Mutating a nanobody against a pyridoxamine 5'-phosphate oxidase family protein

The target was a pyridoxamine 5'-phosphate oxidase family protein from Intrasporangiaceae.

Target sequence: MSVKVELSELGEAMGHHDYAFLVCLGEERPHVLGVRPRLDGDRLLVDRIGSTATRLVGEHRGVTFVFPPREAGDRSLLVDGTVTDIGDGELVVTPEGAVLHRPA

Starting nanobody, numbered sequentially rather than by an antibody scheme: QLQLVESGGGLVQAGGSLRLSCTASGSADWMGWFRQGPGKEREFVAVIIISSGNTYYVDSVKGRFTISRDNAKNTLYLQMNSLKSEDTAVYYCAATRGTYSKWLYWGKGTRVTVSS

Structure prediction before any mutation:
């Protein structure tokens, strides 16, 4: 069961998680990397990404962050967004939706 | 309805240079260049983010190609130096707007042939 997270509450929701996986569209399968996104105003900031992730978001700006739970039985936080800027190993992402999701 | 028109393609010797231009009919958030070589899938080459001026290049062209934009003329450029035969392709100007995650607007392309 998924519970919607209002974007105005994203900072509080993220505070219950230590890190995330960034999921980008790839050719045959998603490209996935571990990240520590920071919320700055209404934007998610990510640094230290590699050249593969940067190329893929240049090809398709849509991404998802998956924040695993800290404890077994807690929910994951899933955040969909669009990359709005890229730099030297860095991304700026505008969040578009978020949910708390229970593992199957 | 954003229209993109490329120009500047041609035949050039390996080691040479070309500058591609792309005139846009209006504003965009991201503008970039893609290319498609013979028998290959279209691949990303370079992007400029209009709001920040930040640029990114695929590794194979980094240091040889420079993307730039003249905001007053709504014109995107690709300066291609030290050209190699593997750079032979049709080069496409592309753009996106708003919150769309896909590249929505494409030119018809301009052909670049690098002879050895």
């Amino acid at each position: 069961m998924s519970v919607k997270v209002e974007l105005s509450e994203l900072g509080e929701a993220m505070g219950h998680h230590d890190y995330a996986f960034l999921v980008c569209l790839g050719e045959e399968r998603p490209h996935v990397l571990g990240v520590r996104p920071r919320l700055d105003g209404d934007r998610l900031l990510v640094d230290r990404i590699g050249s593969t992730a940067t190329r893929l978001v240049g090809e398709h700006r849509g991404v998802t962050f998956v924040f695993p739970p800290r404890e077994a039985g807690d929910r994951s936080l899933l955040v969909d967004g669009t990359v709005t800027d890229i730099g030297d190993g860095e991304l700026v992402v505008t969040p578009e939706g978020a949910v708390l999701h229970r593992p199957a | 309805q954003l229209q993109l028109v490329e120009s500047g393609g041609g035949l050039v010797q390996a080691g040479g240079s070309l500058r591609l231009s792309c005139t846009a009919s209006g504003s965009a958030d991201w503008m970039g260049w893609f290319r498609q070589g013979p028998g290959k899938e279209r691949e990303f080459v370079a992007v400029i983010i209009i709001s920040s001026g930040n640029t990114y290049y695929v590794d194979s062209v980094k240091g040889r190609f420079t993307i730039s934009r003249d905001n007053a003329k709504n014109t995107l450029y690709l300066q291609m130096n030290s050209l190699k035969s593997e750079d032979t392709a049709v080069y496409y100007c592309a753009a996106t707007r708003g919150t769309y995650s896909k590249w929505l607007y494409w030119g018809k392309g301009t052909r670049v042939t690098v002879s050895s």

All structures and binding effects here were predicted by computer, and none was measured in an experiment.

1. The first design carried I49T, in the nanobody's CDR2 loop, where Ile49 rested against the target's Asp85 and Ile86. Predicted binding was weaker, so the starting sequence remained the parent, the best design so far and the base for the next mutation. The model could not place the threonine reliably. It is branched like isoleucine but shorter and more polar, so it may have offered too little nonpolar surface.

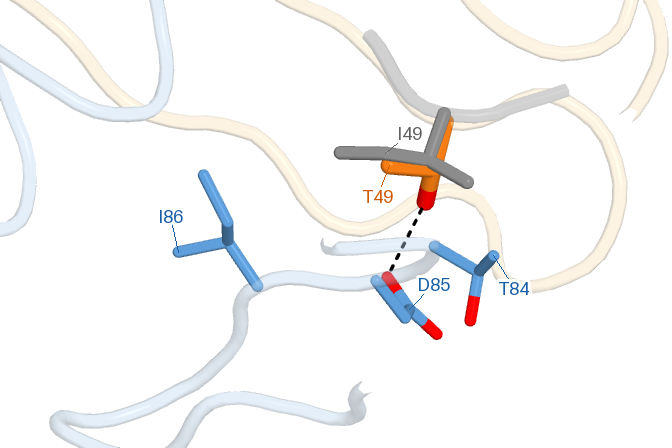
Close-up of I49T, with the old side chain in gray, the new one in orange, and target residues Thr84, Asp85 and Ile86 in blue. Each close-up shows one of several predicted models, with close polar atoms joined by dashes; some don't hold up in repeat predictions, and the text doesn't count them.

2. S101W changed a CDR3 serine that hydrogen-bonded to the target's His60 and lay against Arg61, with which it also shared a backbone-to-backbone hydrogen bond. The modelled interaction got much weaker, and the mutation was dropped. No trustworthy bound arrangement emerged. With the two backbones so close, there was probably no room for tryptophan's double ring.

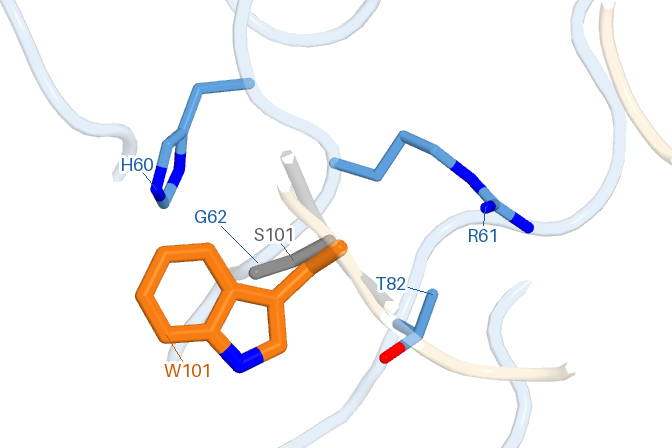
S101W beside the target's His60, Arg61, Gly62 and Thr82.

3. T96I replaced a threonine at the start of CDR3 that touched the target's Arg61. It was predicted to boost binding, and this design became the parent. Ile96 still leaned on Arg61, and the nanobody's Trp30 picked up a contact with the target's Gly58. Arginine has a hydrocarbon stem beneath its charged tip, which may make a nonpolar side chain a good neighbour.

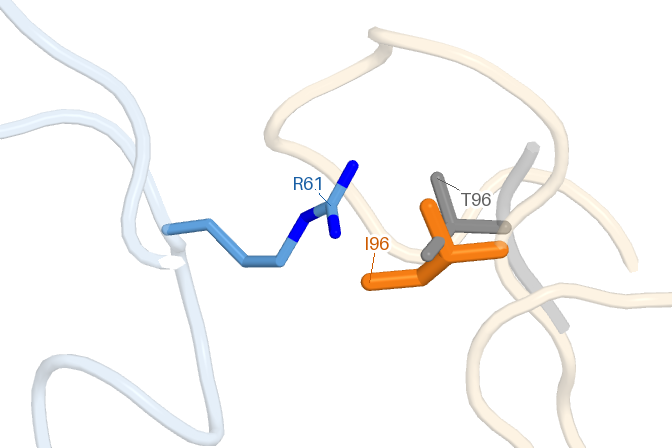
T96I with the target's Arg61.

4. S101G removed the side chain of the serine that hydrogen-bonded to the target's His60 and paired with the backbone of Arg61. Predicted binding was far weaker than the parent's, and the glycine's position was uncertain. Glycine has no hydroxyl and makes a backbone more flexible, either of which could have cost the loop its hold. Together with S101W, this suggested that the site needed a side chain of modest size.

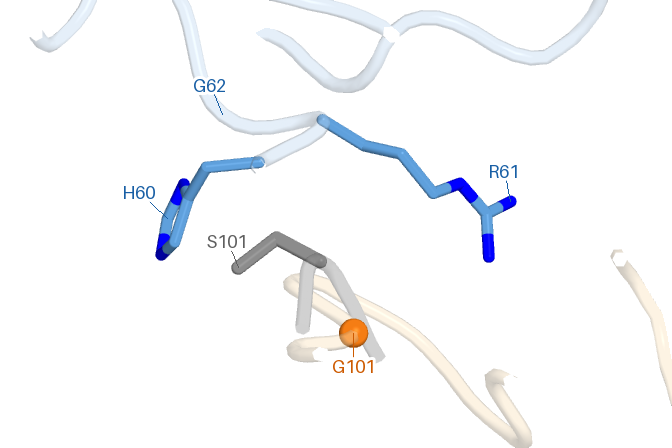
S101G near target residues His60, Arg61 and Gly62.

5. One step along CDR3, K102L exchanged a lysine that lay against the target's His60 for leucine. The mutation was predicted to diminish binding sharply and was not kept. The model gave no dependable picture of the new contacts. Leucine offers nonpolar surface, as lysine's stem does, so the missing feature may have been length, flexibility or positive charge.

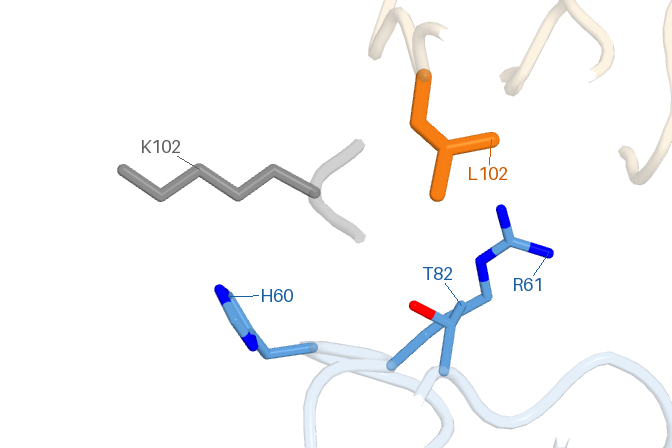
K102L laid onto the parent's pose, with the target's His60, Arg61 and Thr82.

6. I50T+S101T changed a CDR2 isoleucine that had no lasting contact with the target, along with the serine bonded to the target's His60 and Arg61. The modelled interaction got stronger, and both mutations joined T96I in the parent. Thr50 made no consistent contact either. Thr101 kept the serine's hydrogen bonds and its contact with Arg61, and also nestled against the target's His60, Gly62 and Thr82. Its extra methyl group plausibly filled a small gap, but neither mutation was tried alone, so the credit belongs to the pair.

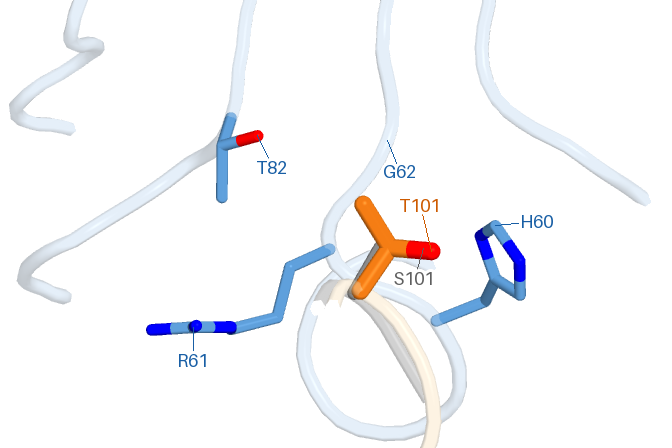
S101T among the target's His60, Arg61, Gly62 and Thr82.

7. Y56T+I96Q altered two separate parts of the interface. The nanobody's Tyr56, just past CDR2, hydrogen-bonded to the backbone of the target's Ser51 and covered Thr54 and Arg55 in a helical stretch, while Ile96 touched the target's Arg61. Predicted binding was much weaker, and neither mutation was retained. Thr56 reached only the target's Thr54, whereas Gln96 stayed against Arg61 and added a hydrogen bond to it. Elsewhere, Trp30 lost its hydrogen bond to the target's Thr84 backbone, and Thr101 no longer pressed against the target's His60. These losses apparently outweighed the new bond, though the effects of the two mutations could not be separated.

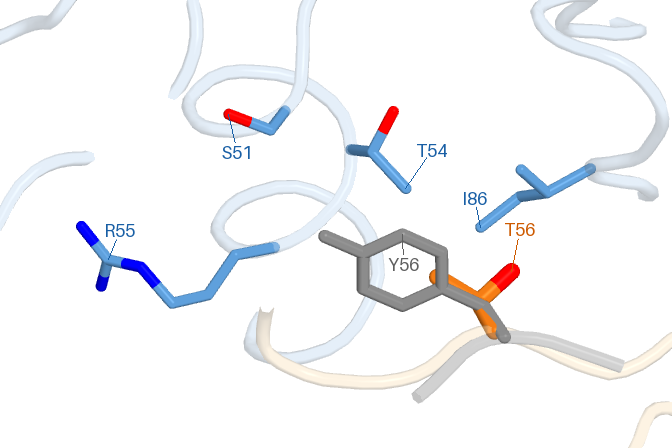
Y56T with target residues Ser51, Thr54, Arg55 and Ile86.

8. Y100W enlarged a CDR3 aromatic residue whose only link to the target was a hydrogen bond from its backbone to Arg61. Predicted binding was stronger, making this the new parent. Trp100 kept that bond and made no side-chain contact with the target. The new contacts appeared in the nanobody's framework, where Phe44 met the target's Gly58 and Val58 met the target's Arg55. A small shift in how the nanobody sat may have been responsible, since the contacts at position 100 did not explain the gain.

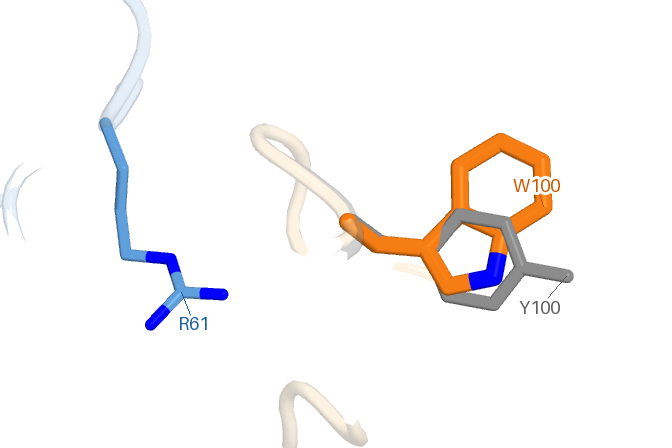
Y100W next to the target's Arg61.

9. G98E put an acidic side chain on a CDR3 glycine whose backbone hydrogen-bonded to the target's Arg61. The modelled interaction became far weaker, and the parent stood. A glutamate near an arginine could in principle form a salt bridge, but the model found no convincing placement for it. The loop may have needed glycine's small size or its unusual range of backbone angles.

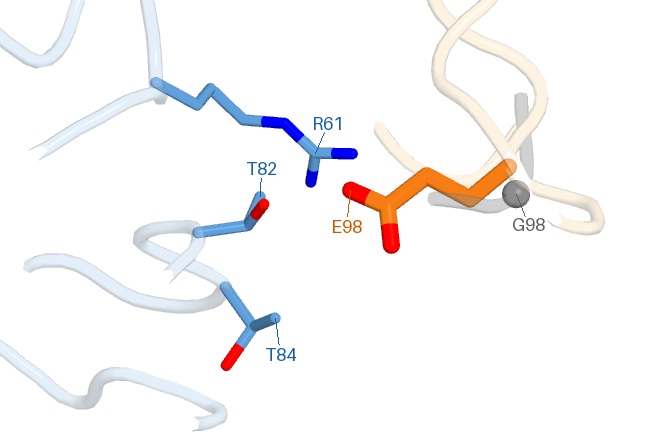
G98E overlaid on the parent's pose, with the target's Arg61, Thr82 and Thr84.

10. W103Y swapped one aromatic residue for another late in CDR3, where Trp103 hydrogen-bonded to the backbone of the target's Gly58 and rested on Glu59. The swap was predicted to diminish binding greatly and was discarded. Where the tyrosine would sit was unclear. It can also donate a hydrogen bond, but from a different point on a smaller ring, so it probably could not reproduce tryptophan's fit against the target helix.

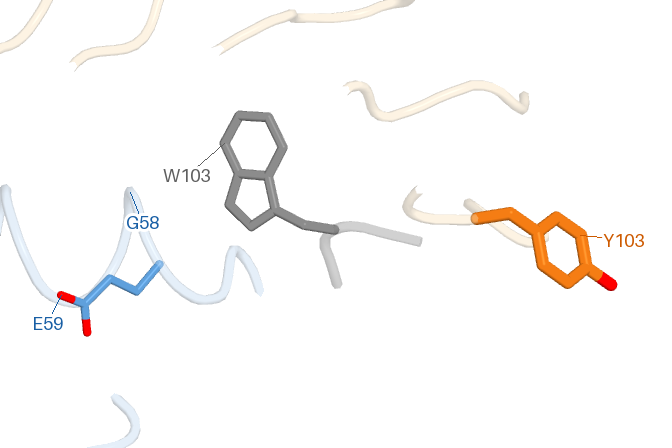
W103Y laid onto the parent's pose beside the target's Gly58 and Glu59.

11. W30L changed a CDR1 tryptophan that touched the target's Gly58, Arg61, Val83, Thr84 and Ile86 and hydrogen-bonded to the Thr84 backbone. Predicted binding was much weaker, so the tryptophan stayed. The leucine's contacts could not be read with confidence. Its side chain is hydrophobic but cannot donate a hydrogen bond, and it was likely too small to span the surface from the target's helix to its strand.

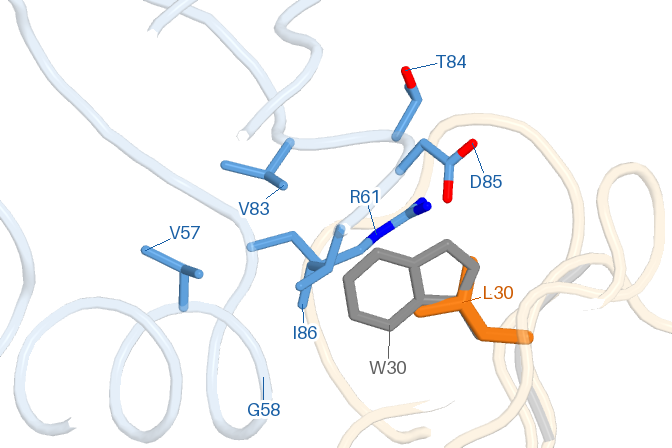
W30L placed on the parent's pose, with target residues including Gly58, Arg61, Val83, Thr84 and Ile86.

12. I49L replaced the isoleucine lying on the target's Asp85 and Ile86 with its isomer. The modelled interaction weakened greatly, leaving the parent unchanged. The bound geometry was too uncertain to show why. Because the two residues match in size and differ in where they branch, the result suggested that shape mattered here as well as hydrophobicity.

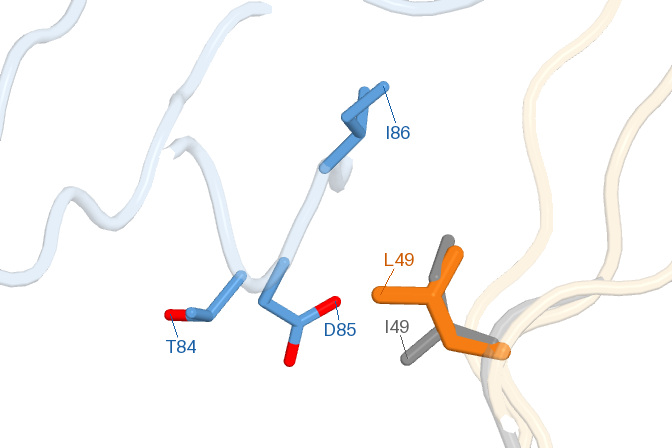
I49L with the target's Thr84, Asp85 and Ile86.

13. N54P+W103Y paired a CDR2 mutation with one in CDR3. The nanobody's Asn54 hydrogen-bonded to the target's Asp85 and the backbone of Ile86, while Trp103 engaged the target's Gly58 and Glu59. Together the mutations were predicted to diminish binding severely, and both were dropped. Neither new residue could be located reliably. Proline lacks asparagine's hydrogen-bonding amide, but W103Y had caused a large predicted loss alone, so this design said little about position 54.

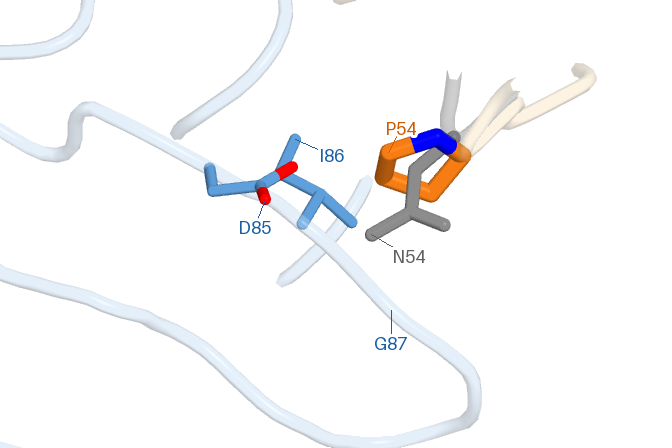
N54P overlaid on the parent's pose near the target's Asp85, Ile86 and Gly87.

14. K102T put a short polar residue in place of the lysine alongside the target's His60. Predicted binding came out far weaker, and the lysine was retained. Thr102 only grazed His60. Thr101 also stopped pressing on that histidine, and the nanobody's Phe44 lost touch with the target's Gly58. Since leucine had fared badly too, the position seemed to need lysine's reach or charge, which neither replacement had.

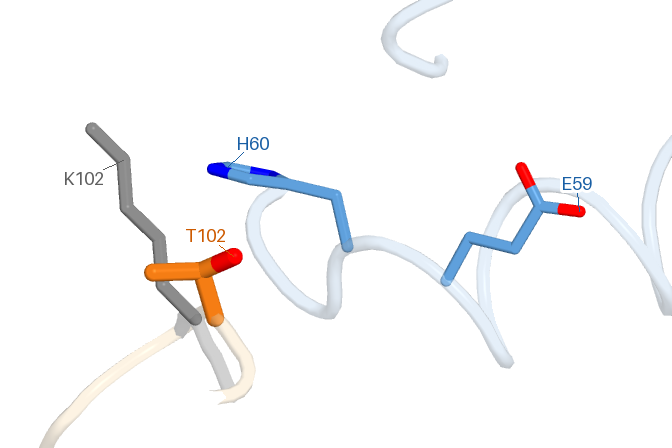
K102T beside target residues Glu59 and His60.

15. W103K introduced a positive charge where tryptophan bonded to the target's Gly58 backbone and lay over Glu59. The modelled interaction got much weaker, and the design was set aside. Despite the possible attraction to Glu59, the lysine had no well-defined position. As with tyrosine, the likely loss was the broad, rigid indole ring, which supplies contact surface and a precisely aimed hydrogen bond together.

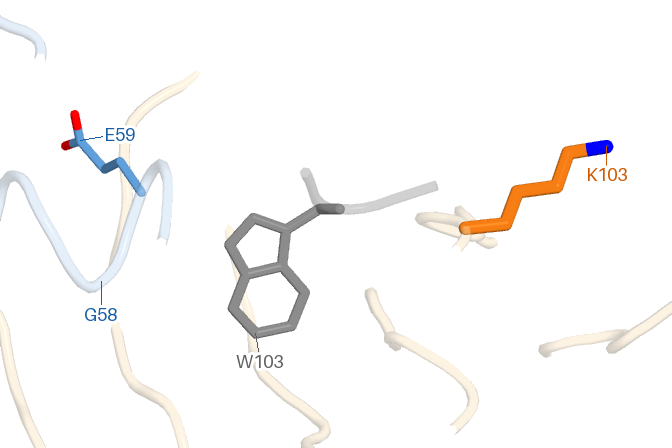
W103K placed on the parent's pose, with the target's Gly58 and Glu59.

16. W30Q+K102L replaced both the tryptophan that reached from the target's Gly58 and Arg61 to the strand around Thr84 and the lysine that touched the target's His60. Predicted binding was far weaker, and the parent was kept. The model left both new side chains in doubt. Glutamine can donate a hydrogen bond but lacks tryptophan's flat surface. Its share of the loss was unknown, however, because K102L alone had already done very poorly in an earlier parent.

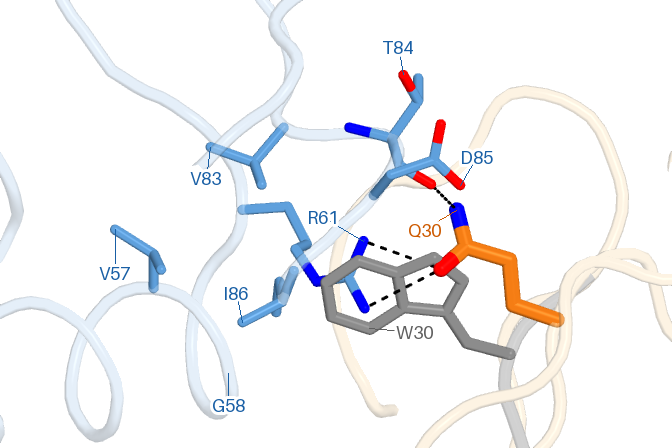
W30Q among target residues including Gly58, Arg61, Val83, Thr84 and Ile86.

17. I49Q substituted a longer, polar side chain for the isoleucine against the target's Asp85 and Ile86. It was predicted to diminish binding substantially and was not carried forward. No reliable contacts could be assigned to the glutamine. With threonine and leucine also falling short, the simplest reading was that this spot favored isoleucine's combination of nonpolar bulk and branching close to the backbone.

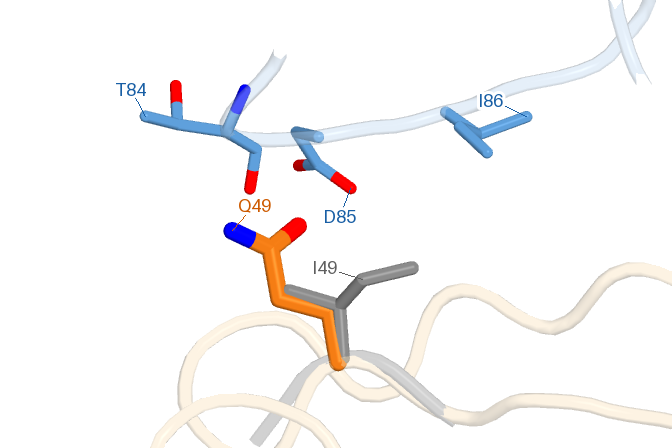
I49Q laid onto the parent's pose, with the target's Thr84, Asp85 and Ile86.

18. W100S shrank the CDR3 tryptophan whose backbone hydrogen-bonded to the target's Arg61. The modelled interaction got stronger, and the serine version became the parent. The backbone bond persisted, and the nanobody's Asp59 gained a hydrogen bond to the target's Ser51, although Thr101 no longer sat snugly against the target's His60. Tryptophan had beaten tyrosine and serine now beat tryptophan, so size offered no simple explanation. The effect was probably indirect, through the loop's shape or the nanobody's seating.

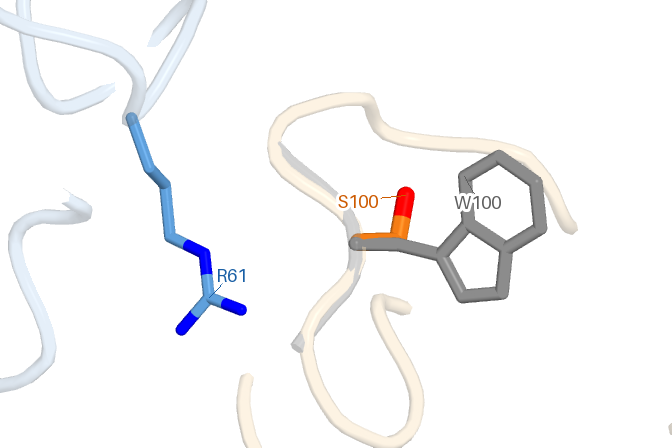
W100S with the target's Arg61.

19. G98P placed a proline at the glycine that bonded through its backbone to the target's Arg61. Predicted binding was much weaker, and the glycine was kept. Pro98 preserved the bond, and Arg61 even gained a salt bridge with the nanobody's Asp29 and a hydrogen bond with its Arg97 backbone. In the framework, however, Phe44, Val58 and Asp59 lost their respective contacts with the target's Gly58, Arg55 and Ser51. A stiffer loop may have drawn the nanobody toward Arg61 at the expense of the helical surface. Like G98E, this suggested that the loop relied on glycine's compactness or freedom.

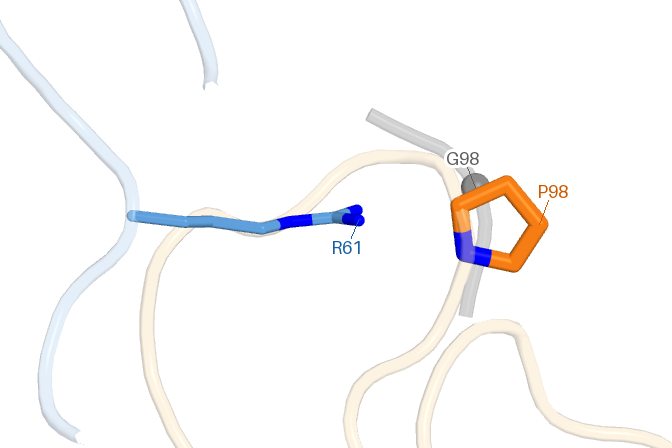
G98P next to the target's Arg61.

The best overall was design 18, which carried I50T+T96I+Y100S+S101T relative to the start. Its predicted binding was far stronger than that of the starting nanobody, and its interface was modelled with confidence.

Final sequence: QLQLVESGGGLVQAGGSLRLSCTASGSADWMGWFRQGPGKEREFVAVIITSSGNTYYVDSVKGRFTISRDNAKNTLYLQMNSLKSEDTAVYYCAAIRGTSTKWLYWGKGTRVTVSS

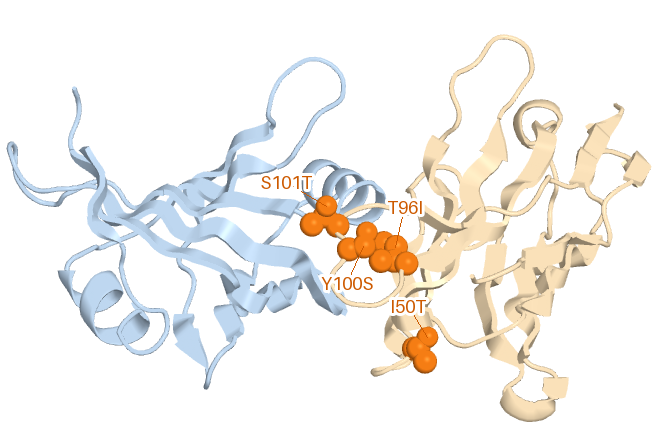
The whole final complex, with the target in pale blue, the nanobody in pale orange and the side chains that differ from the start as orange spheres.

The predictions favored a binder that held the target's His60 and Arg61 loop together with the neighbouring strand and helical surface. At the loop, they preferred a nonpolar isoleucine at nanobody position 96, glycine at 98 and a long, charged lysine at 102. Position 101 suited a small hydroxyl-bearing residue, with threonine doing best in the company of I50T. Position 100 met the target only through its backbone, and serine was the best residue tried there.

Along the target's strand from Val83 to Ile86, the predictions favored the broad ring and hydrogen bond of the nanobody's Trp30 and the particular shape of its Ile49, while its polar Ser52 and Asn54 bonded to the target's Asp85. On the helical surface they favored tryptophan at nanobody position 103, supported by Phe44, Tyr56, Val58 and Asp59. Those supporting residues, like Ser52 and Asn54, were never mutated alone, so their requirements were less certain.

The changes to avoid, by these predictions, were replacing the nanobody's Trp30, Ile49, Gly98, Lys102 or Trp103, and making position 101 either bulky or bare. Even swaps as conservative as I49L and W103Y were costly, and extra polar bonds to the target's Arg61 did not rescue designs that gave up contacts with its helical surface.